A tyrosine sits on a strand of our target, a NIPSNAP domain-containing protein, offering a binder both a ring and a hydroxyl. The site around it combines strands with helices that carry hydrophobic and charged side chains.

Here is the target: MKLRILPGKTKEFYEAFAYAPKVFEAEKAAGIITGYSIMTSVNFEGPEKWDVMYVLHFKNMAVLDTSADLAEPIIAKVYGSPEKRAEVLRMRAESTEVVSSELVREIQLKPVP

And here is the starting nanobody: QVQLVESGGGLVQAGGSLRLSCAASGSVGFLNPRGWYRQAPGKQRELVAAIEGIYGIFYADSVKGRFTLSRDNAKNTVYLQMNSLKPEDTAVYYCNVQGRGNYWGQGTQVTVSS

In silico complex, binder last:
């Protein structure tokens, strides 16, 4: 997921996105994801700027069919209340654009004999 | 260049059911965050249900257990199954999809009579 912060919304974005590490750690502890990375752009030369990228690792494609339902009770605990979660979701929606949302497969190349 | 097509609103008696749908086309895929908001006359627009890619499905307390958000990834479509409807659920319901802009449907009226 590659995100762009809207002009003047940096504070609001990071206040909302501060929940992401707790969510990802809880999902990892529950076995929904196997790992994650959260990154910023250091030097951007592509056609479309983004500010924050995060990557989630899944064991297989089958997990994606059930991951949202499995994750819901875990994520709810991280936010503490539905009101807080709704506020955070609104702040994030009003502070960012989604530049890209991609599903990729890791490949392992065989060494040249 | 995102288009949202909402359907499924209408008039229903209390205790009844409706199913809203929102089909997205253009430069958004099924992983883009999306959901349903509603706005009753004289009230602020409120988040009803949302899915953020793989994060899980949020429900407002007022609808939890009665409404079910689901999706059809192949059709890039999200559904809101609304059961056990109450007069308090009367509102215009809006689909929202987040991409290179914040995209909103035209709204669909849901009216629940006592």
């Amino acid at each position: 997921m590659k995100l762009r912060i809207l002009p003047g919304k940096t504070k609001e974005f990071y206040e909302a996105f501060a929940y992401a590490p707790k969510v990802f750690e809880a999902e990892k502890a529950a076995g929904i994801i196997t790992g994650y990375s959260i990154m910023t752009s250091v030097n951007f030369e592509g056609p479309e700027k983004w500010d924050v990228m995060y990557v989630l690792h899944f064991k297989n494609m089958a997990v994606l069919d059930t991951s949202a339902d499995l994750a819901e009770p875990i994520i709810a605990k991280v936010y503490g209340s539905p009101e807080k979660r709704a506020e955070v979701l609104r702040m994030r929606a009003e502070s960012t654009e989604v530049v890209s949302s991609e599903l990729v497969r890791e490949i392992q190349l065989k060494p040249v004999p | 260049q995102v288009q949202l097509v909402e359907s499924g609103g209408g008039l229903v008696q209390a205790g009844g059911s409706l199913r809203l749908s929102c089909a997205a086309s253009g430069s958004v895929g099924f992983l883009n965050p999306r959901g349903w908001y509603r706005q009753a006359p004289g009230k602020q627009r409120e988040l009803v249900a949302a899915i953020e890619g793989i994060y899980g499905i949020f429900y407002a307390d007022s609808v939890k257990g009665r409404f079910t958000l689901s999706r059809d990834n192949a059709k890039n479509t999200v559904y809101l199954q609304m059961n056990s409807l109450k007069p308090e659920d009367t509102a215009v319901y809006y689909c929202n999809v987040q991409g290179r802009g914040n995209y909103w449907g035209q709204g669909t009226q849901v009216t629940v009579s006592s």

Numbering runs sequentially along each chain, with no antibody scheme. Every structure and effect here is computed, and none has been checked by experiment.

At the start, the binder's CDR2 reaches that tyrosine, target Y54, and the nearby helices, while CDR3 pairs its backbone with target V98. Each variant is built on the current lead, the best design so far, and compared with it.

We begin with I54P/N102L, and the predicted effect is negative. In CDR2, I54 had rested against target L56 and F58, while N102 in CDR3 only grazed target A93. The variant cannot be placed reliably, so contacts cannot tell us which replacement is responsible.

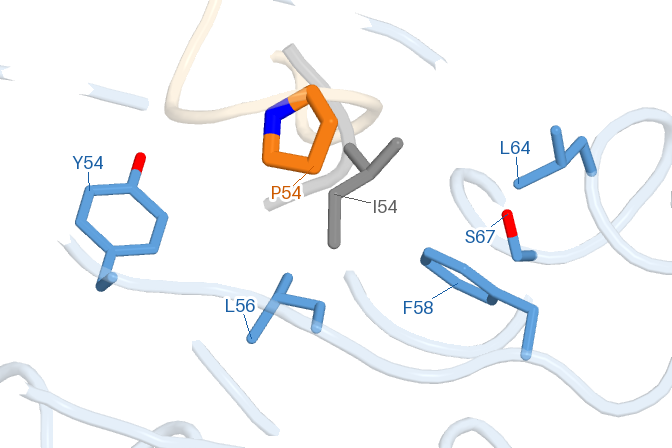
I54P is shown near target Y54, L56 and F58, with the old side chain gray, the new one orange and target residues blue. In every panel, a dashed line is a polar contact in that particular model; a bond that most other predictions lack is treated as absent in the text.

Next, L31F in CDR1 has an essentially neutral predicted effect. The leucine skimmed target M1, S101 and E102, whereas the ring settles against L64 and L103. CDR2 meanwhile loses contact with target V23, F24 and L56, which may cancel the gain.

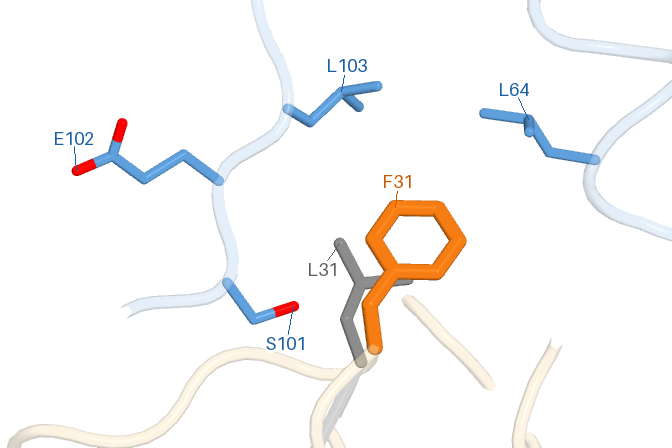
L31F is shown with target L64, S101, E102 and L103.

G56T/G101R also leaves the prediction about level. The threonine meets target I75, which the glycine only brushed, and the arginine finds no stable partner. Hydrogen bonds to target E27 and S101 appear elsewhere, but hydrophobic contacts with target V23, F24 and F58 disappear. We keep the starting design.

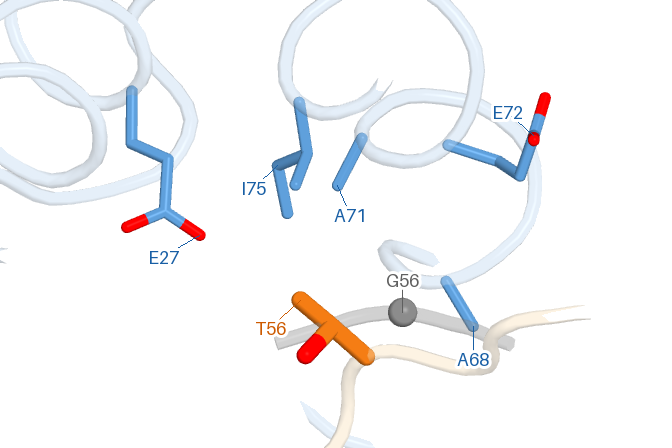
G56T is shown with target A68, E72 and I75.

Now take Y55F, whose predicted effect is positive. This CDR2 tyrosine touched target V23, F24 and Y54 and hydrogen-bonded to Y54. Phenylalanine gives up the bond and the V23 contact but stays against both rings. Perhaps the hydroxyl's bond did not repay the cost of removing it from water. This variant becomes the current lead.

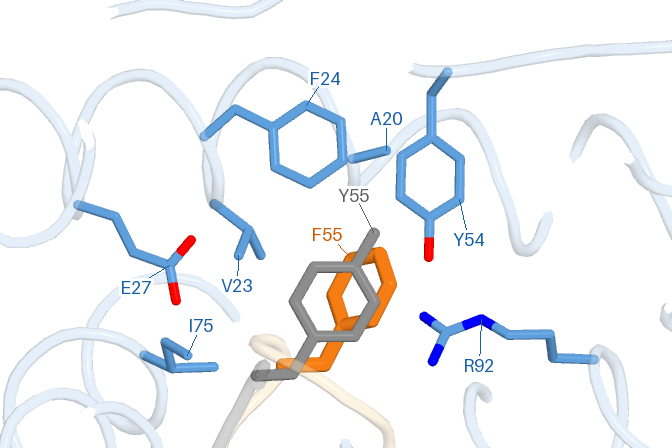
Y55F is shown with target V23, F24 and Y54.

With N32F in CDR1, the predicted effect is negative. The asparagine lay at the fringe of target V98 and S101. No dependable binding arrangement emerges for the variant, so the cause stays open.

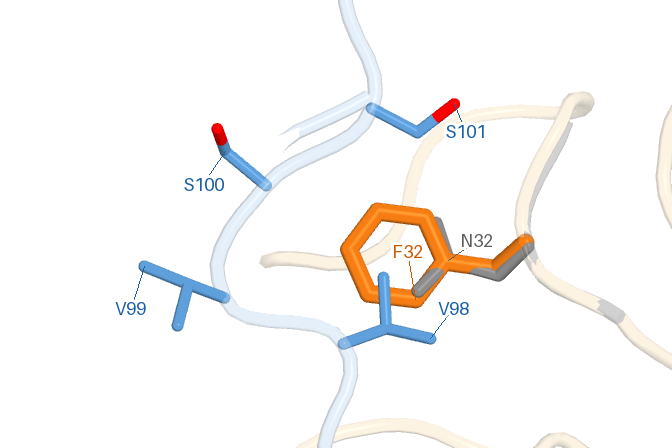
N32F is shown beside target V98 through S101.

N32S/G101T comes out negative in the prediction too. Both original residues made only glancing contact, N32 with target V98 and S101, and G101 with target E97. Again the binder's placement is too uncertain to interpret.

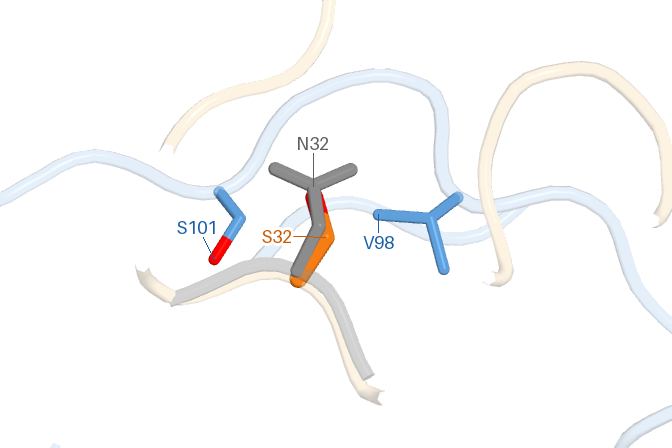
N32S is shown with target V98 and S101.

Back in CDR2, E52F/I54F has a positive predicted effect. E52 had touched target L89 and formed a salt bridge with R92; its replacement lies against L89, R92 and A93. Binder F54 keeps the isoleucine's partners, target L56 and F58, and adds E27, I32, S67 and A68.

The whole binder shifts, bringing its F55 against target F17 and into a backbone hydrogen bond with target Y79, while some other helix contacts lapse. The larger rings plausibly fill the site better, though we cannot divide the credit. Both join Y55F in the current lead.

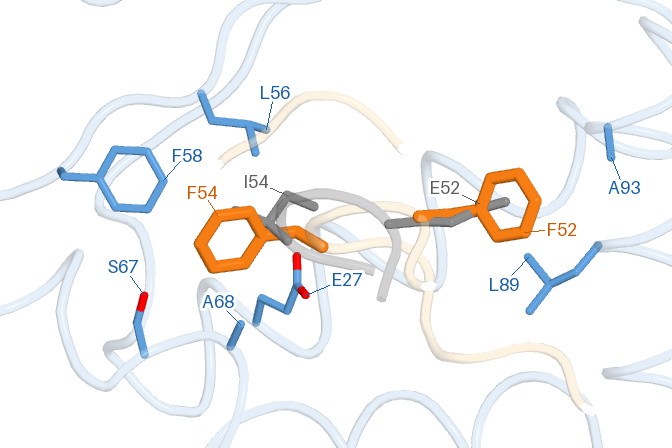
E52F and I54F are shown with target E27, L56, F58, L89 and A93.

On this lead we try G56T alone, and the predicted effect is strongly negative. The glycine sat lightly against target E72, I75 and L89, and with threonine no trustworthy complex emerges. The same replacement was tolerated earlier alongside G101R, so the shifted loop may now have less room, or depend more on glycine's flexibility.

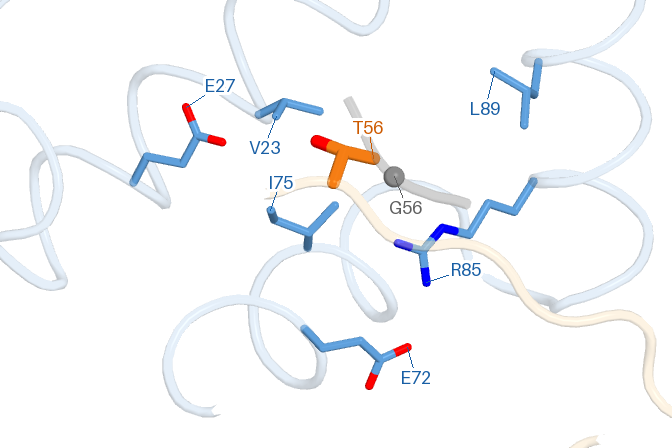
G56T is shown with target E72, I75 and L89.

For N32F/Q98W, the predicted effect is negative. Binder F32 trades a hydrogen bond to target S101 for contact with V98, S100 and S101. In CDR3, where glutamine hardly reached target V98, tryptophan leans on target A93 and hydrogen-bonds to its backbone. Binder F54 also loses target A68. The losses may outweigh the gains, but neither replacement is isolated here.

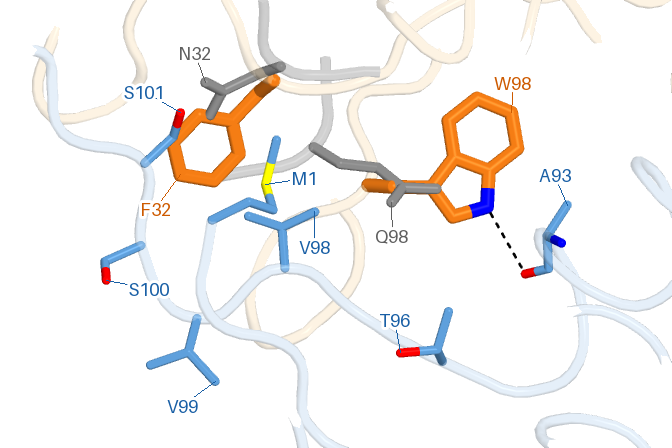
N32F and Q98W are shown with target A93, V98, S100 and S101.

Q98W/N102R gives a positive predicted effect. The tryptophan engages target A93 as before, and R102 just brushes that alanine, where the asparagine had no lasting partner. Binder G99 and R100 gain backbone hydrogen bonds to target V98 and R4 respectively, although binder N32 loses its bond to target S101. A better-seated CDR3 is a reasonable inference, with the credit going to the pair. Both enter the current lead.

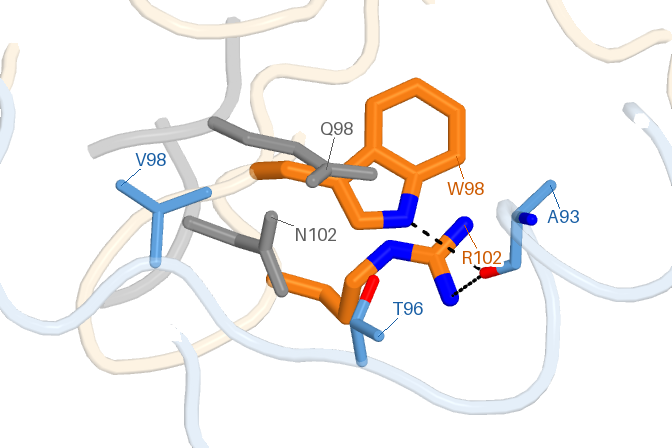
Q98W and N102R are shown with target A93, T96 and V98.

The predicted effect of F52I/G56L is strongly negative. Isoleucine retains the ring's partners, target L89, R92 and A93, and leucine presses on target I75 and L89, which glycine only skimmed. Yet binder F54 loses target E27, I32 and S67. Bulk at 56 may displace the loop, though the missing ring at 52 could also matter.

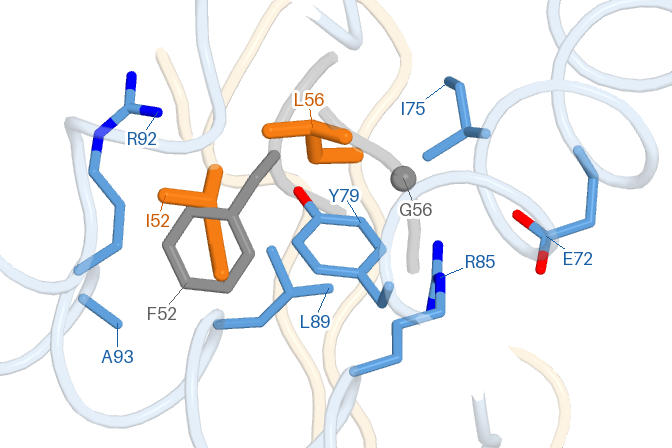
F52I and G56L are shown with target I75, L89, R92 and A93.

N32F/G53F makes little predicted difference. F32 firms up the asparagine's faint contact with target V98 and S101, and F53 reaches target A68 from a previously unengaged position. Losses elsewhere, including binder F54's contact with target I32, may offset this. The current lead stands.

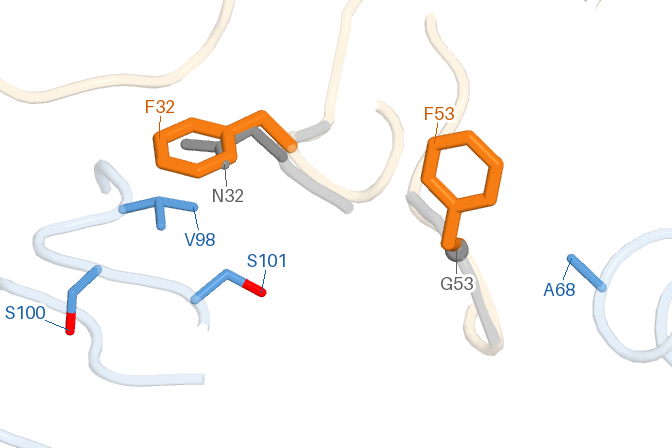
N32F and G53F are shown with target A68, V98 and S101.

For R34M in CDR1, the predicted effect is neutral. Neither side chain holds a contact with the target, which probably explains the indifference, although some contacts rearrange elsewhere.

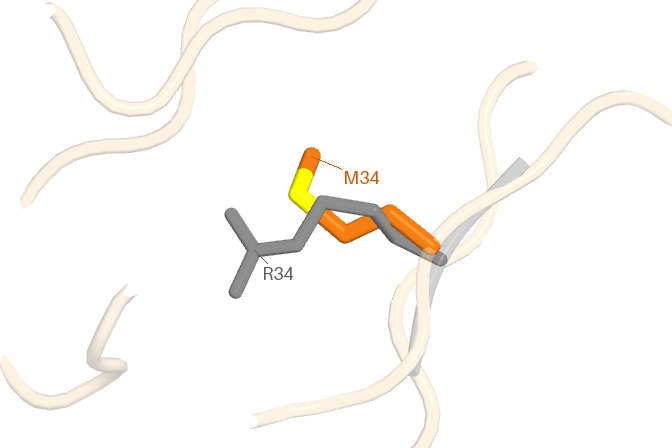
R34M is shown with no target residue close enough to draw.

Consider G56M/G99S: its predicted effect is sharply negative. Binder G56 had lain near target E72, I75 and L89, while G99 paired with the backbone of target V98. The variant has no reliable placement. Trouble at 56 would fit what we have seen since the binder shifted, but either glycine could matter.

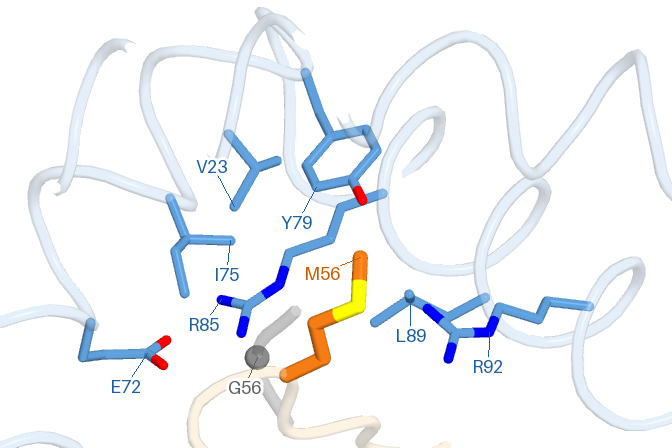
G56M is shown with target E72, I75, Y79 and L89.

F58L/G101P likewise has a large negative predicted effect. Leucine meets the same target residues as the binder's ring did, A86, L89 and R90, while proline loses the glycine's slight contact with target E97. The backbone bond between binder G99 and target V98 also goes. Leucine may cover the helix less fully, or proline may distort CDR3; this variant cannot separate the two.

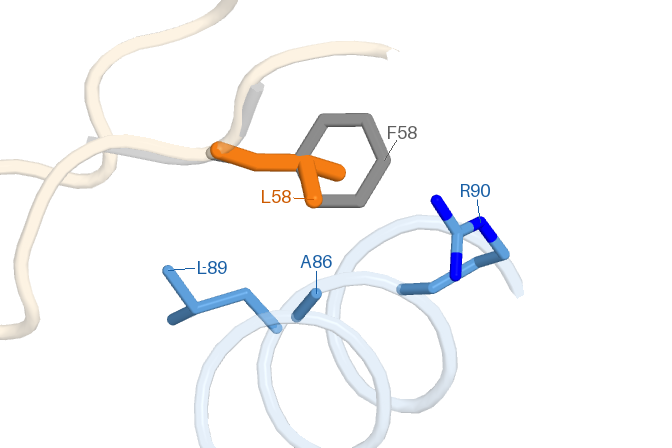
F58L is shown with target A86, L89 and R90.

We return to N32F alone, and on this lead the predicted effect is neutral. The ring sits more firmly against target V98 and S101 than the asparagine did, and the backbone bond to target V98 passes from binder G99 to W98. This replacement was negative on an earlier lead, so its effect depends on the surrounding design. It is not kept.

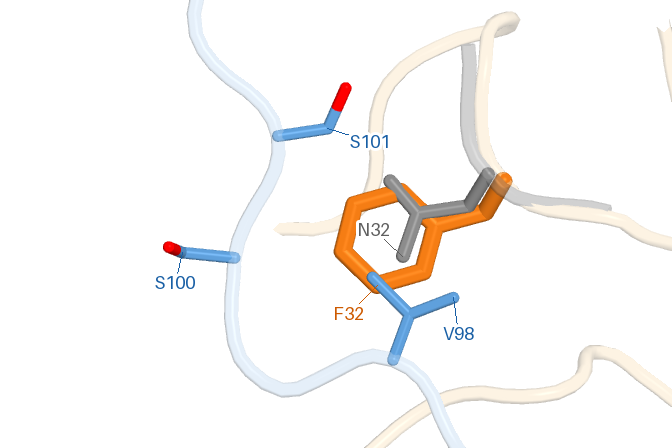
N32F is shown with target V98, S100 and S101.

The best design overall therefore carries E52F/I54F/Y55F/Q98W/N102R. Its predicted improvement over the start is large, and its modelled interface is moderately confident.

Here is its sequence: QVQLVESGGGLVQAGGSLRLSCAASGSVGFLNPRGWYRQAPGKQRELVAAIFGFFGIFYADSVKGRFTLSRDNAKNTVYLQMNSLKPEDTAVYYCNVWGRGRYWGQGTQVTVSS

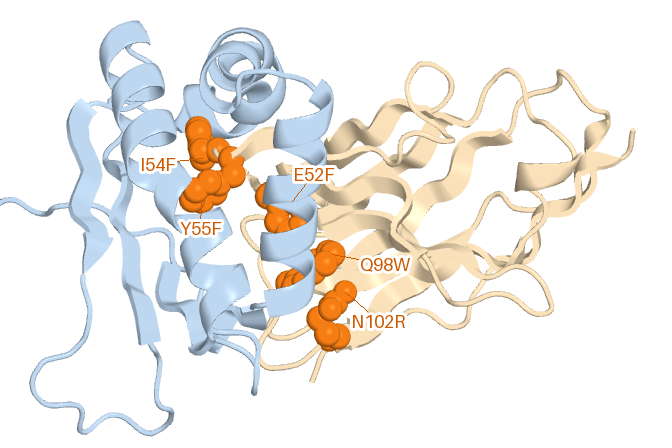
The whole final complex is shown with the target pale blue, the binder pale orange and side chains that differ from the start as orange spheres.

So what does this target want? The predictions favor an aromatic CDR2. Binder F55 meets target F17, F24 and Y54, and is preferred there to tyrosine. Binder F54 lies against target I32, L56 and F58, while binder F52 and F58 cover the target helix from A86 to A93. In CDR3, they favor W98 against target A93 when paired with R102, in a loop where G99 bonds to the backbone of target V98 and R100 forms a salt bridge with target E48.

With that aromatic CDR2 in place, the predictions favor keeping glycine at binder position 56. They also caution against aliphatic replacements at 52 and 58, serine at 99 and proline at 101, though each was tried only alongside another replacement. Extra rings at binder positions 31, 32 and 53 add contacts but bring no predicted gain in the variants tried.